Editing a minibinder against a hemerythrin-like protein

The surface this binder covers is a mostly helical face of a hemerythrin-like domain-containing protein from Thalassospira. It includes a patch of aromatic and aliphatic side chains, a loop with exposed backbone groups, and a helix carrying several acidic residues. Nothing here has been assayed: the structures and all effects on binding are a model's predictions.

Target sequence: MNSSTQRQKVKEVEHFLSQLEKRGRILVSIAAELEALADTTDVTRYRPFREQVDNFKALSLILSERLAALDAHPRKDELETQFHKLQVLMLRLVIKTSLKFFFVMSAKAFLPLGSRELFQSELRTLYEAEKMLSDPRFKSDLDASAQDDLDMARDILEEIIQHAPALLNFDKKPTANKRKRFR

Starting sequence of the 68-residue minibinder: DKLVKLMKKKMKRAKAIIKKLKKDSDNGDNSDQIEFKIILFPILEIFYRYYKRKEAKKKKKKKKKKKK

This is the structural model for those sequences.
């Protein structure tokens, strides 16, 4: 194996990890702003957080592939540990922020136009994050606070499965549904 | 505890809104609002239950620390 090639691959991974850490700090900042929002706030304020999560996920896929290409080495293990912690951070922030969205939505007196579509989009987000954090590879990373959030997410999803399962059909068009119900 | 009190007030308000919307639905204009609010109320109850449990745990922890 060419040690110069391995060193270059390590430098690339270190660069992508640095970028992912910056993305993680952005997620933390946005999540904190969202946590402070009053229940009268426009729920579309949660969209920028989702966009940053998507950016983080895209970079994570690249990094996962680049890490897998490294030869066995203690430095690779350090980089994999850093990457794993960032993934846990992102998933915990997604769960927490989605729970805040549902709290705010559930407390609103008036539901503006487009609320059903936004609710389903955030429900997909919660559903996917709960599935990912239930993967055994993350189980040892969940402290009591994260487990409480995950349990709350599970209770919300179970409520919907039991009483409103049509909302879990994420491919359904809201316009077609509205036409059926009103006309 | 401040959050739990706020949530209790929001639950009371949500019940009142649903009751009012059901009365007004005799006119047929509020069915999507009512349907969606009915789904949202149990979700609000889930949050109330968890935050109430969290506050009880915090009070228990504070009592233990103060004894030392």
């Amino acid at each position: 194996m060419n040690s110069s090639t391995q060193r270059q691959k390590v430098k690339e991974v270190e660069h992508f990890l640095s970028q992912l850490e910056k993305r993680g700090r952005i997620l933390v900042s946005i999540a904190a702003e969202l946590e402070a929002l009053a229940d009268t706030t426009d729920v579309t304020r949660y969209r920028p957080f989702r966009e940053q999560v998507d950016n983080f996920k895209a970079l994570s896929l690249i990094l996962s592939e680049r890490l897998a290409a490294l030869d066995a080495h203690p430095r690779k293990d350090e980089l994999e540990t850093q990457f794993h912690k960032l993934q846990v951070l992102m998933l915990r922030l997604v769960i927490k922020t989605s729970l805040k969205f549902f709290f705010v939505m559930s407390a609103k007196a008036f539901l503006p136009l487009g609320s059903r579509e936004l609710f389903q989009s955030e429900l997909r987000t919660l559903y996917e994050a709960e599935k990912m954090l239930s993967d055994p590879r993350f189980k040892s990373d969940l402290d009591a606070s994260a487990q409480d959030d995950l349990d709350m997410a599970r209770d919300i999803l179970e409520e919907i499965i039991q009483h409103a399962p049509a909302l879990l059909n994420f491919d359904k068009k809201p316009t077609a549904n509205k036409r059926k119900r009103f006309r | 505890d401040k959050l739990v009190k706020l949530m209790k007030k929001k639950m009371k308000r949500a019940k009142a809104i649903i009751k009012k919307l059901k009365k007004d639905s005799d006119n047929g204009d509020n069915s999507d609002q009512i349907e969606f609010k009915i789904i949202l109320f149990p979700i609000l109850e889930i949050f109330y239950r968890y935050y109430k449990r969290k506050e009880a745990k915090k009070k228990k922890k504070k009592k233990k620390k103060k004894k030392k």

The binder's second helix makes most of the starting contacts. Its Phe36, Leu40, Ile43 and Phe47 meet hydrophobic target residues such as Phe103, Leu111, Phe119 and Ile156, while its Lys37 reaches the loop and its Arg49 and Tyr50 face the acidic helix. The first helix contributes Met7, Lys10 and Ile17. Each trial edits the working design, meaning the best so far, and is compared with it. Edited residues always belong to the binder.

Trial 1 combines Lys10→Arg and Lys37→Ala. If these edits go ahead, the working design is predicted to remain the better binder, so they are dropped. Arg10, in the first helix, still rests on target Ala107 and adds a hydrogen bond to target Ser106. Alanine at 37, however, gives up lysine's hydrogen bonds to the target backbone at Lys108 and Ala109, along with its contact with target Leu111. Losing that hold on the loop may outweigh the new bond, though neither edit is isolated.

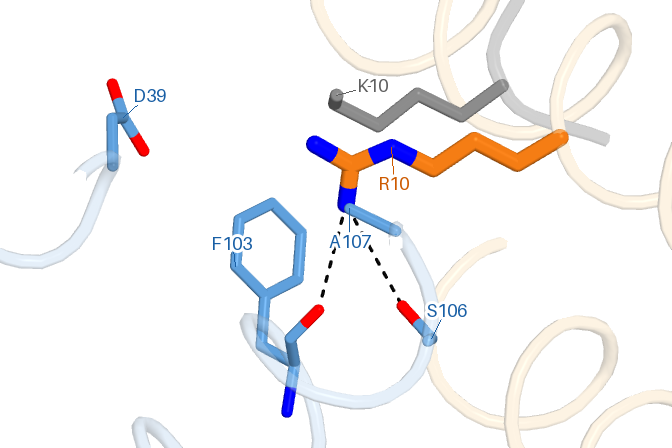
Lys10→Arg, with the old side chain gray, the new one orange, and target Asp39, Phe103, Ser106 and Ala107 blue. Each close-up shows one of several predicted models, with close polar atoms joined by dashes; the description keeps to bonds found in a majority of the models.

Trial 2 makes Tyr50→Phe in the second helix. The edit seems to hurt predicted binding and is not kept. Both rings lie against target Asp151 and Met152, but phenylalanine lacks the hydroxyl that hydrogen-bonds to target Asp155, and it loses the packing there too. Binder Ile39 also parts from target Leu167. Since the two side chains differ only by that hydroxyl, a donor facing the acidic helix appears useful.

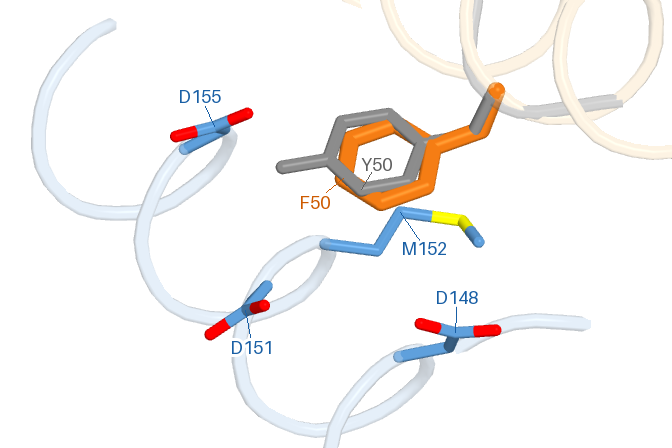
Tyr50→Phe beside target Asp148, Asp151, Met152 and Asp155.

Trial 3 pairs Asp32→Tyr with Lys37→Ile, both in the second helix. Predicted affinity goes down, and the working design stands. Asp32 only grazes target Phe182, whereas tyrosine settles against target Arg116. Isoleucine has no side-chain donor for the loop backbone and finds no lasting contact. Two poorer variants now share the loss of binder Lys37, which suggests it matters, although each carries another edit.

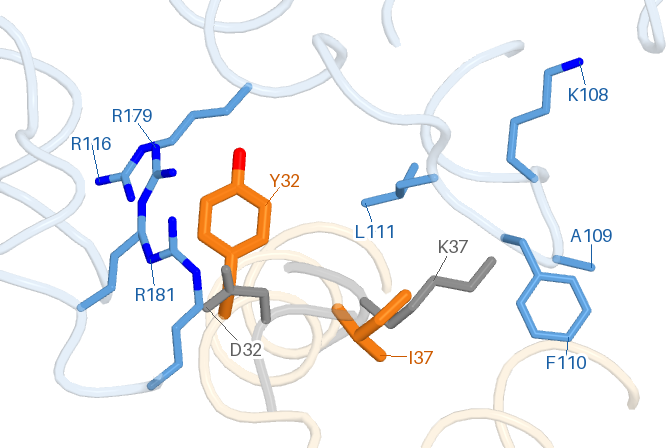
Lys37→Ile and Asp32→Tyr with target residues including Lys108, Ala109, Leu111 and Arg116.

Trial 4 introduces Phe36→Asn and Leu44→Glu in the second helix. The bottom line is far poorer predicted binding, and both are discarded. The variant cannot be placed reliably on the target, so only the old contacts offer clues. Phe36 spans target Leu111, Ser115, Arg116 and Phe119, and Leu44 touches target Ser106. A small amide and a carboxylate are costly to remove from water and probably make poor substitutes for this nonpolar packing.

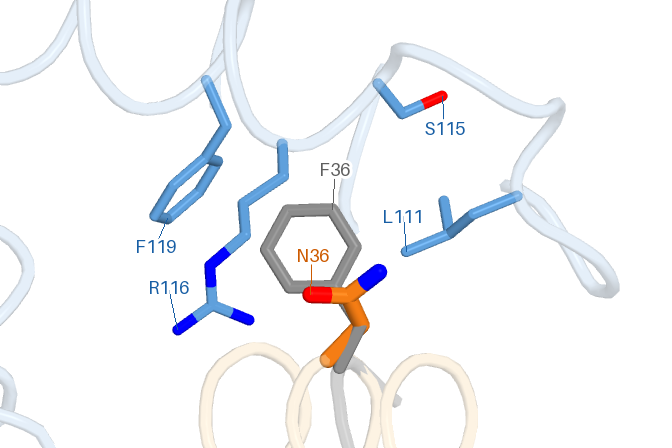
Phe36→Asn with target Leu111, Ser115, Arg116 and Phe119.

Trial 5 makes Phe47→Leu and Arg49→Leu further along that helix. If tested, the pair is expected to come out level with the working design, which stays. Leu47 reaches the same target residues as the ring: Leu99, Phe102, Phe103, Met152 and Ile156. Leu49 gives up the salt bridge to target Asp155, while binder Leu3 and Leu6 pick up target Ala38 and Asp39. Neither ring nor bridge looks essential, unless gains and losses cancel.

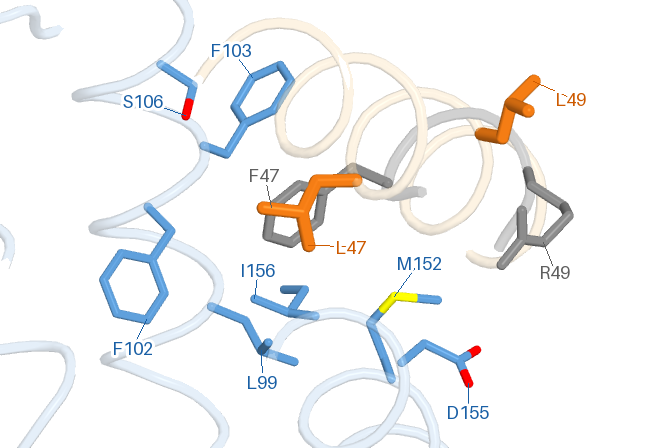
Phe47→Leu and Arg49→Leu with target residues including Leu99, Phe103, Met152 and Asp155.

Trial 6 is the single edit Leu44→Ile. In its presence, modelled binding appears greatly diminished, so leucine stays. The variant has no dependable bound arrangement, and leucine's contact with target Ser106 does not explain so large an effect. One possibility is that isoleucine, which branches next to the backbone, fits this helical position badly despite having the same size and similar hydrophobicity.

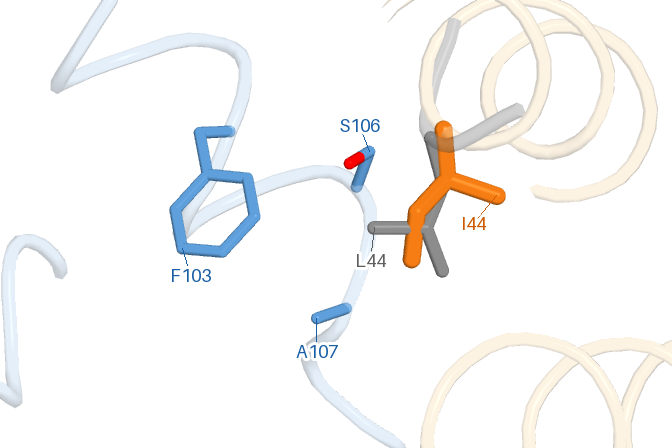
Leu44→Ile near target Phe103, Ser106 and Ala107.

Trial 7 makes Pro42→Arg in the second helix. If it goes ahead, the working design is predicted to be outperformed, so the edit is carried forward. Proline merely touches target Glu159; arginine keeps that contact, adds a salt bridge to it and reaches target His163. Binder Ile39 and Ile46 also meet target Glu159, although binder Gln33 loses its hydrogen bond to the loop. The gain plausibly comes from pairing opposite charges, from removing a proline that interrupts helical hydrogen bonding, or from both.

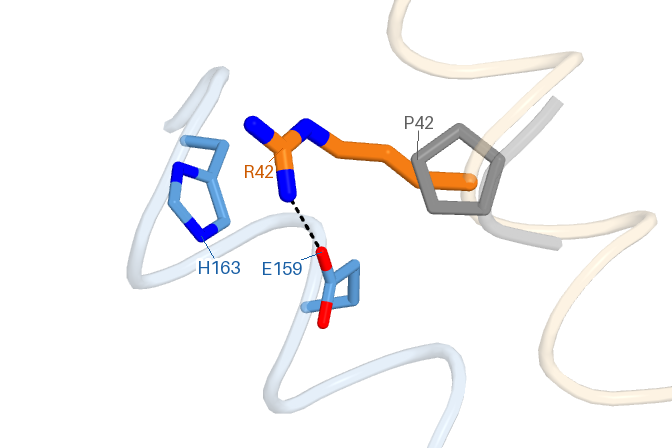
Pro42→Arg beside target Glu159 and His163.

Trial 8 combines Lys10→Tyr and Phe47→Gln. Predicted affinity goes up, and both join Arg42 in the working design. Where lysine touches only target Ala107, Tyr10 also lies against target Phe103 and Asp39 and hydrogen-bonds to the latter. Gln47 covers less of the hydrophobic patch than phenylalanine, but retains target Phe103 and Met152 and hydrogen-bonds to the backbone of target Leu99. New hydrogen bonds also link binder Arg13 to the backbone of target Ala107, and the backbone of binder Leu40 to target Ser106. Well-placed polar groups may repay the lost packing, but neither edit can take the credit alone.

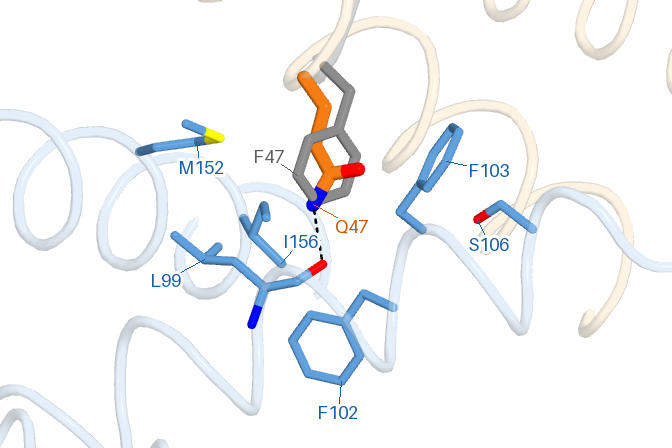
Phe47→Gln among target Leu99, Phe102, Phe103, Ser106, Met152 and Ile156.

Trial 9 makes Met7→Ser and Tyr10→Trp in the first helix. The net prediction is poorer binding, and neither is kept. Ser7 still touches target Phe103, and Trp10 retains target Phe103 and Ala107, but the packing and hydrogen bond with target Asp39 disappear. Tyrosine's hydroxyl may suit that carboxylate better than a larger ring does, although shortening methionine could also contribute.

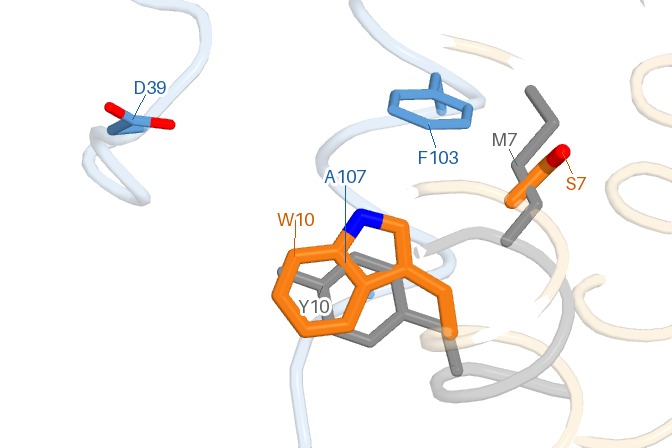
Tyr10→Trp and Met7→Ser with target Asp39, Phe103 and Ala107.

Trial 10 pairs Asp26→Gly, in the binder's loop, with Ile39→Gln, in its second helix. If tested, this variant is expected to fall behind the working design, so it is set aside. Position 26 has no stable target contact in either form. Ile39 sits against target Glu159, Ile160 and Ala164, which glutamine only brushes. Looser packing is a likely cost, but glycine might also make the binder's loop too flexible.

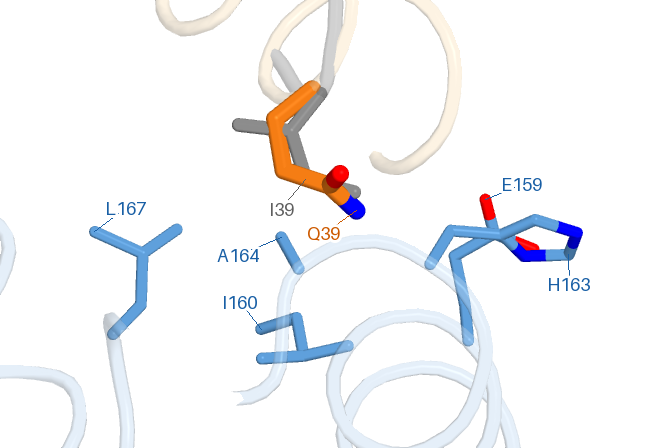
Ile39→Gln near target Glu159, Ile160, His163, Ala164 and Leu167.

Trial 11 introduces Leu6→Met and Arg49→Ser. With both present, modelled binding appears unaffected, and the working design is retained. Either side chain at position 6, in the first helix, only skims target Asp39. Serine at 49 abandons the salt bridge to target Asp155. As in trial 5, that bridge goes at no evident cost, perhaps because water solvates the separated charges about as well.

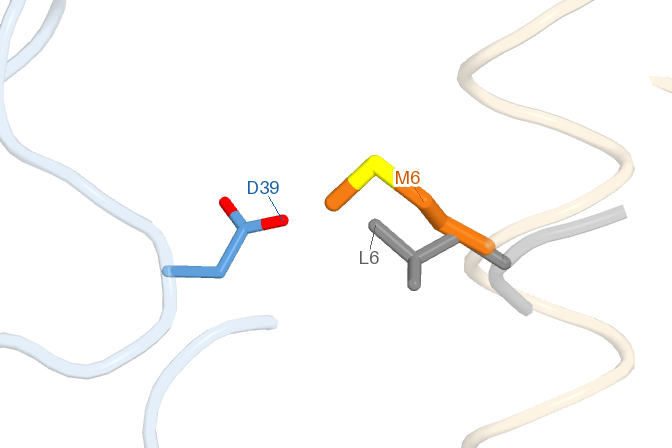
Leu6→Met beside target Asp39.

Trial 12 makes Ala14→Lys in the first helix. Should it go ahead, the working design is predicted to be the better binder, so alanine stays. Alanine has no regular target partner, while lysine hydrogen-bonds to the target backbone at Ser106 and Lys108. At the same time, binder Lys37 loses its bonds to target Lys108 and Ala109. The two binder lysines seem to compete for one stretch of backbone, so a new contact can come at the expense of a more useful one.

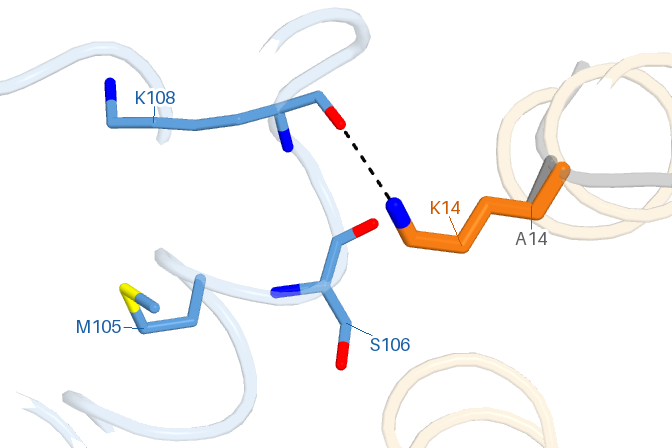
Ala14→Lys with target Met105, Ser106 and Lys108.

Trial 13 makes Tyr51→Glu in the second helix. The edit seems not to matter for predicted binding and is not adopted. Tyrosine leans on target Met152, and glutamate makes no persistent contact. That packing is apparently dispensable, possibly because binder Gln47 and Tyr50 already cover the same methionine.

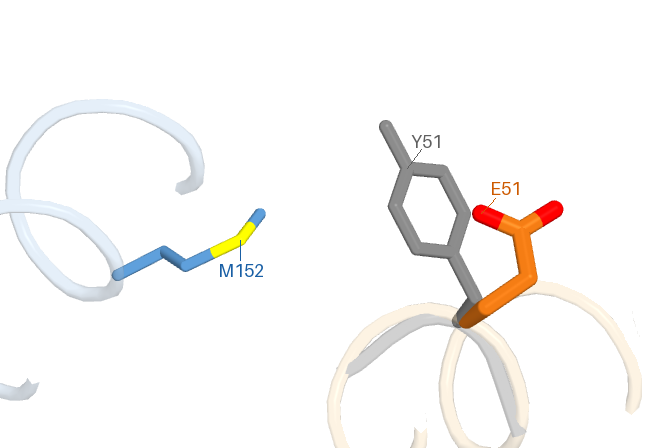
Tyr51→Glu beside target Met152.

Trial 14 is Ile46→Val, also in the second helix. Predicted affinity stays about the same, and isoleucine remains. Valine is one carbon smaller yet reaches the same target residues, Asp155, Ile156 and Glu159, while neighbouring contacts are both gained and lost. The shorter branched side chain seems sufficient here.

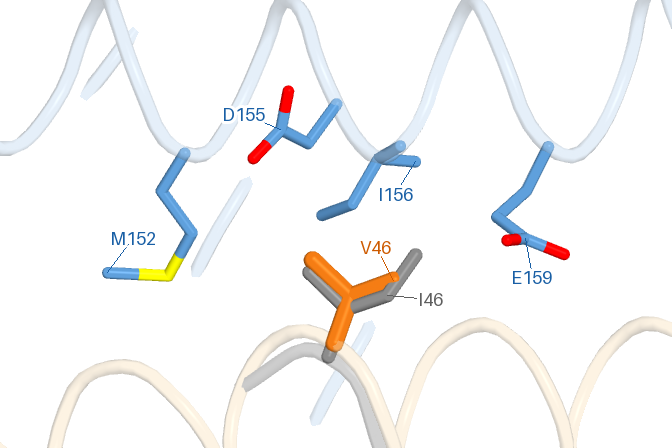
Ile46→Val with target Met152, Asp155, Ile156 and Glu159.

Trial 15 combines Arg13→Met and Phe36→Tyr, one in each helix. The bottom line is poorer computed binding, and both are dropped. Methionine loses arginine's hydrogen bond to the backbone of target Ala107 and its contact with target Ala109. Tyr36 keeps target Arg116 and Phe119 and hydrogen-bonds to target Gln120, but trades target Met105, Leu111 and Ser115 for Leu167. Binder Lys37 also loses one loop bond. New contacts from binder Asp32 and Gln33 apparently fail to compensate, and either edit could be responsible.

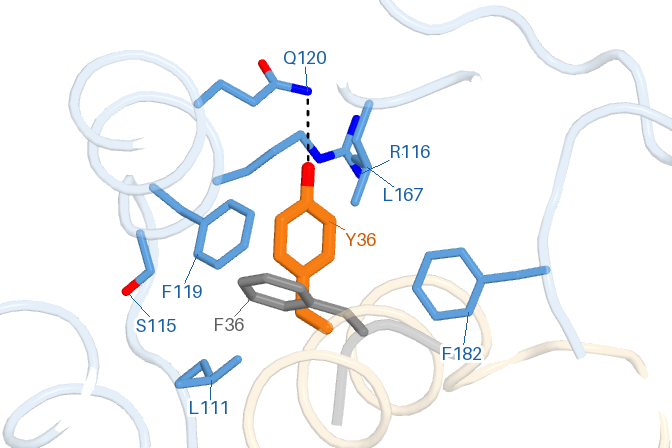
Phe36→Tyr with target residues including Leu111, Arg116, Phe119, Gln120 and Leu167.

Trial 16 makes Met7→Asn and Gln47→Leu. In their presence, modelled binding appears sharply diminished, and the working design stands. Asn7 loses target Phe103. Leu47 touches more of the hydrophobic patch but cannot hydrogen-bond to the backbone of target Leu99. The binder shifts, and its Tyr10 and Arg13 lose their bonds to target Asp39 and Ala107. Since Leu47 is tolerated in trial 5, in a different background, a dislodged first helix is a more plausible explanation than leucine simply not fitting.

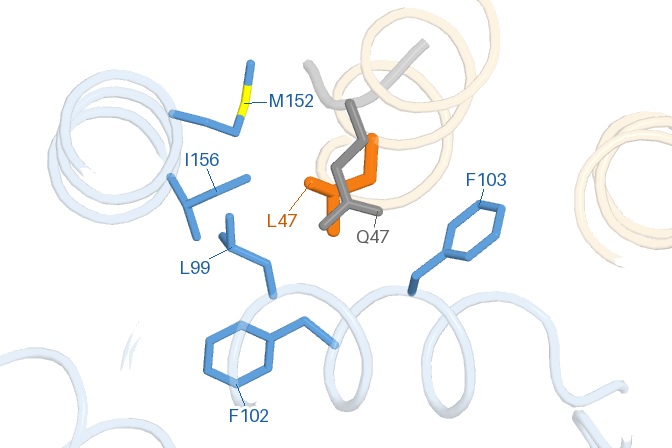
Gln47→Leu among target Leu99, Phe102, Phe103, Met152 and Ile156.

Trial 17 is Leu6→Lys. If tested, it is expected to finish level with the working design, so it is not taken up. Leucine's glancing contact with target Asp39 becomes a salt bridge. The charges match, but restraining and partly dehydrating a flexible lysine may cost as much as the pairing returns.

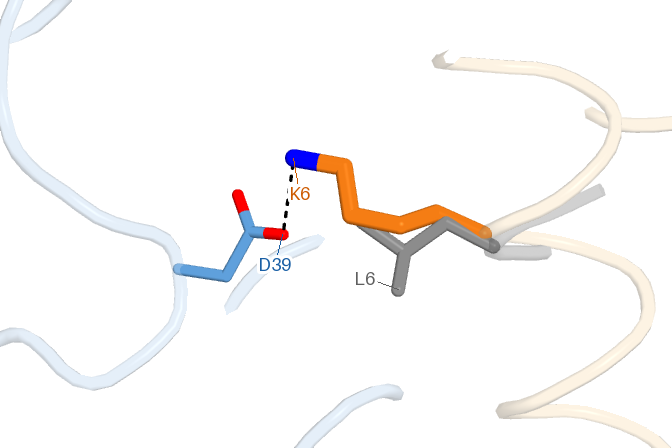
Leu6→Lys beside target Asp39.

Trial 18 makes Lys57→Arg, toward the far end of the second helix. If it goes ahead, the working design is predicted to be matched, and lysine stays. Lysine has no consistent target partner, whereas arginine forms a salt bridge with target Asp148. This ion pair, too, seems to add little, perhaps because it lies at the edge of the interface.

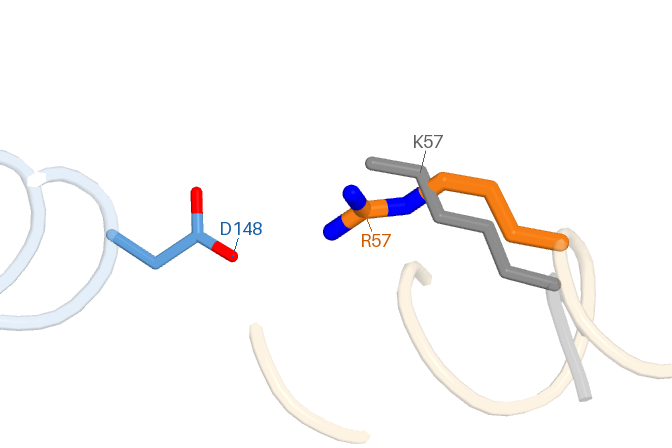
Lys57→Arg beside target Asp148.

The best design overall is the one from trial 8, carrying Lys10→Tyr, Pro42→Arg and Phe47→Gln. It is predicted to bind far better than the starting design, and its interface is modelled with confidence.

Final sequence: DKLVKLMKKYMKRAKAIIKKLKKDSDNGDNSDQIEFKIILFRILEIQYRYYKRKEAKKKKKKKKKKKK

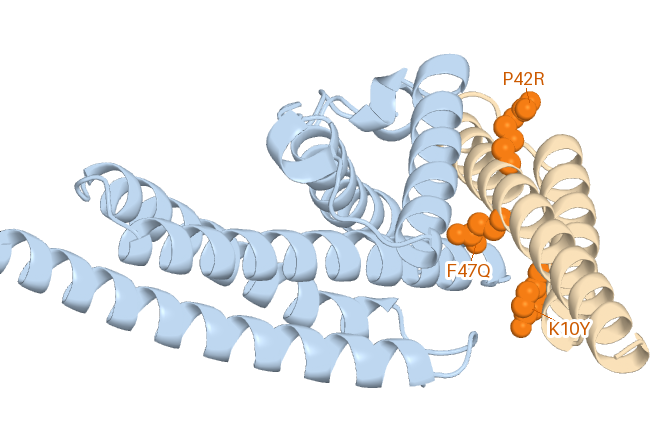
The final complex, with the target pale blue, the binder pale orange, and side chains that differ from the start as orange spheres.

The predictions favor a binder whose second helix presents a nonpolar stripe of Phe36, Ile39, Leu40, Ile43, Leu44 and Ile46. Shape appears critical at 44, where leucine is strongly preferred to isoleucine, while 46 accepts valine. Support for Phe36 and Ile39 comes from paired edits, and for Leu40 and Ile43 from contacts alone.

Around that stripe, they favor specific polar partners: arginine at 42 for target Glu159, tyrosine at 50 for target Asp155, and the combination of tyrosine at 10 for target Asp39 with glutamine at 47 for the backbone of target Leu99. Paired edits also suggest keeping binder Lys37 and Arg13 as donors to the target backbone in and beside the loop, and binder Met7 against target Phe103.

The predictions argue against polar replacements in the stripe, proline at 42, and a competing lysine at 14. Salt bridges from binder positions 6, 49 and 57 and packing from 51 make little computed difference, so these positions look freer to vary than those that hold the hydrophobic patch and the loop.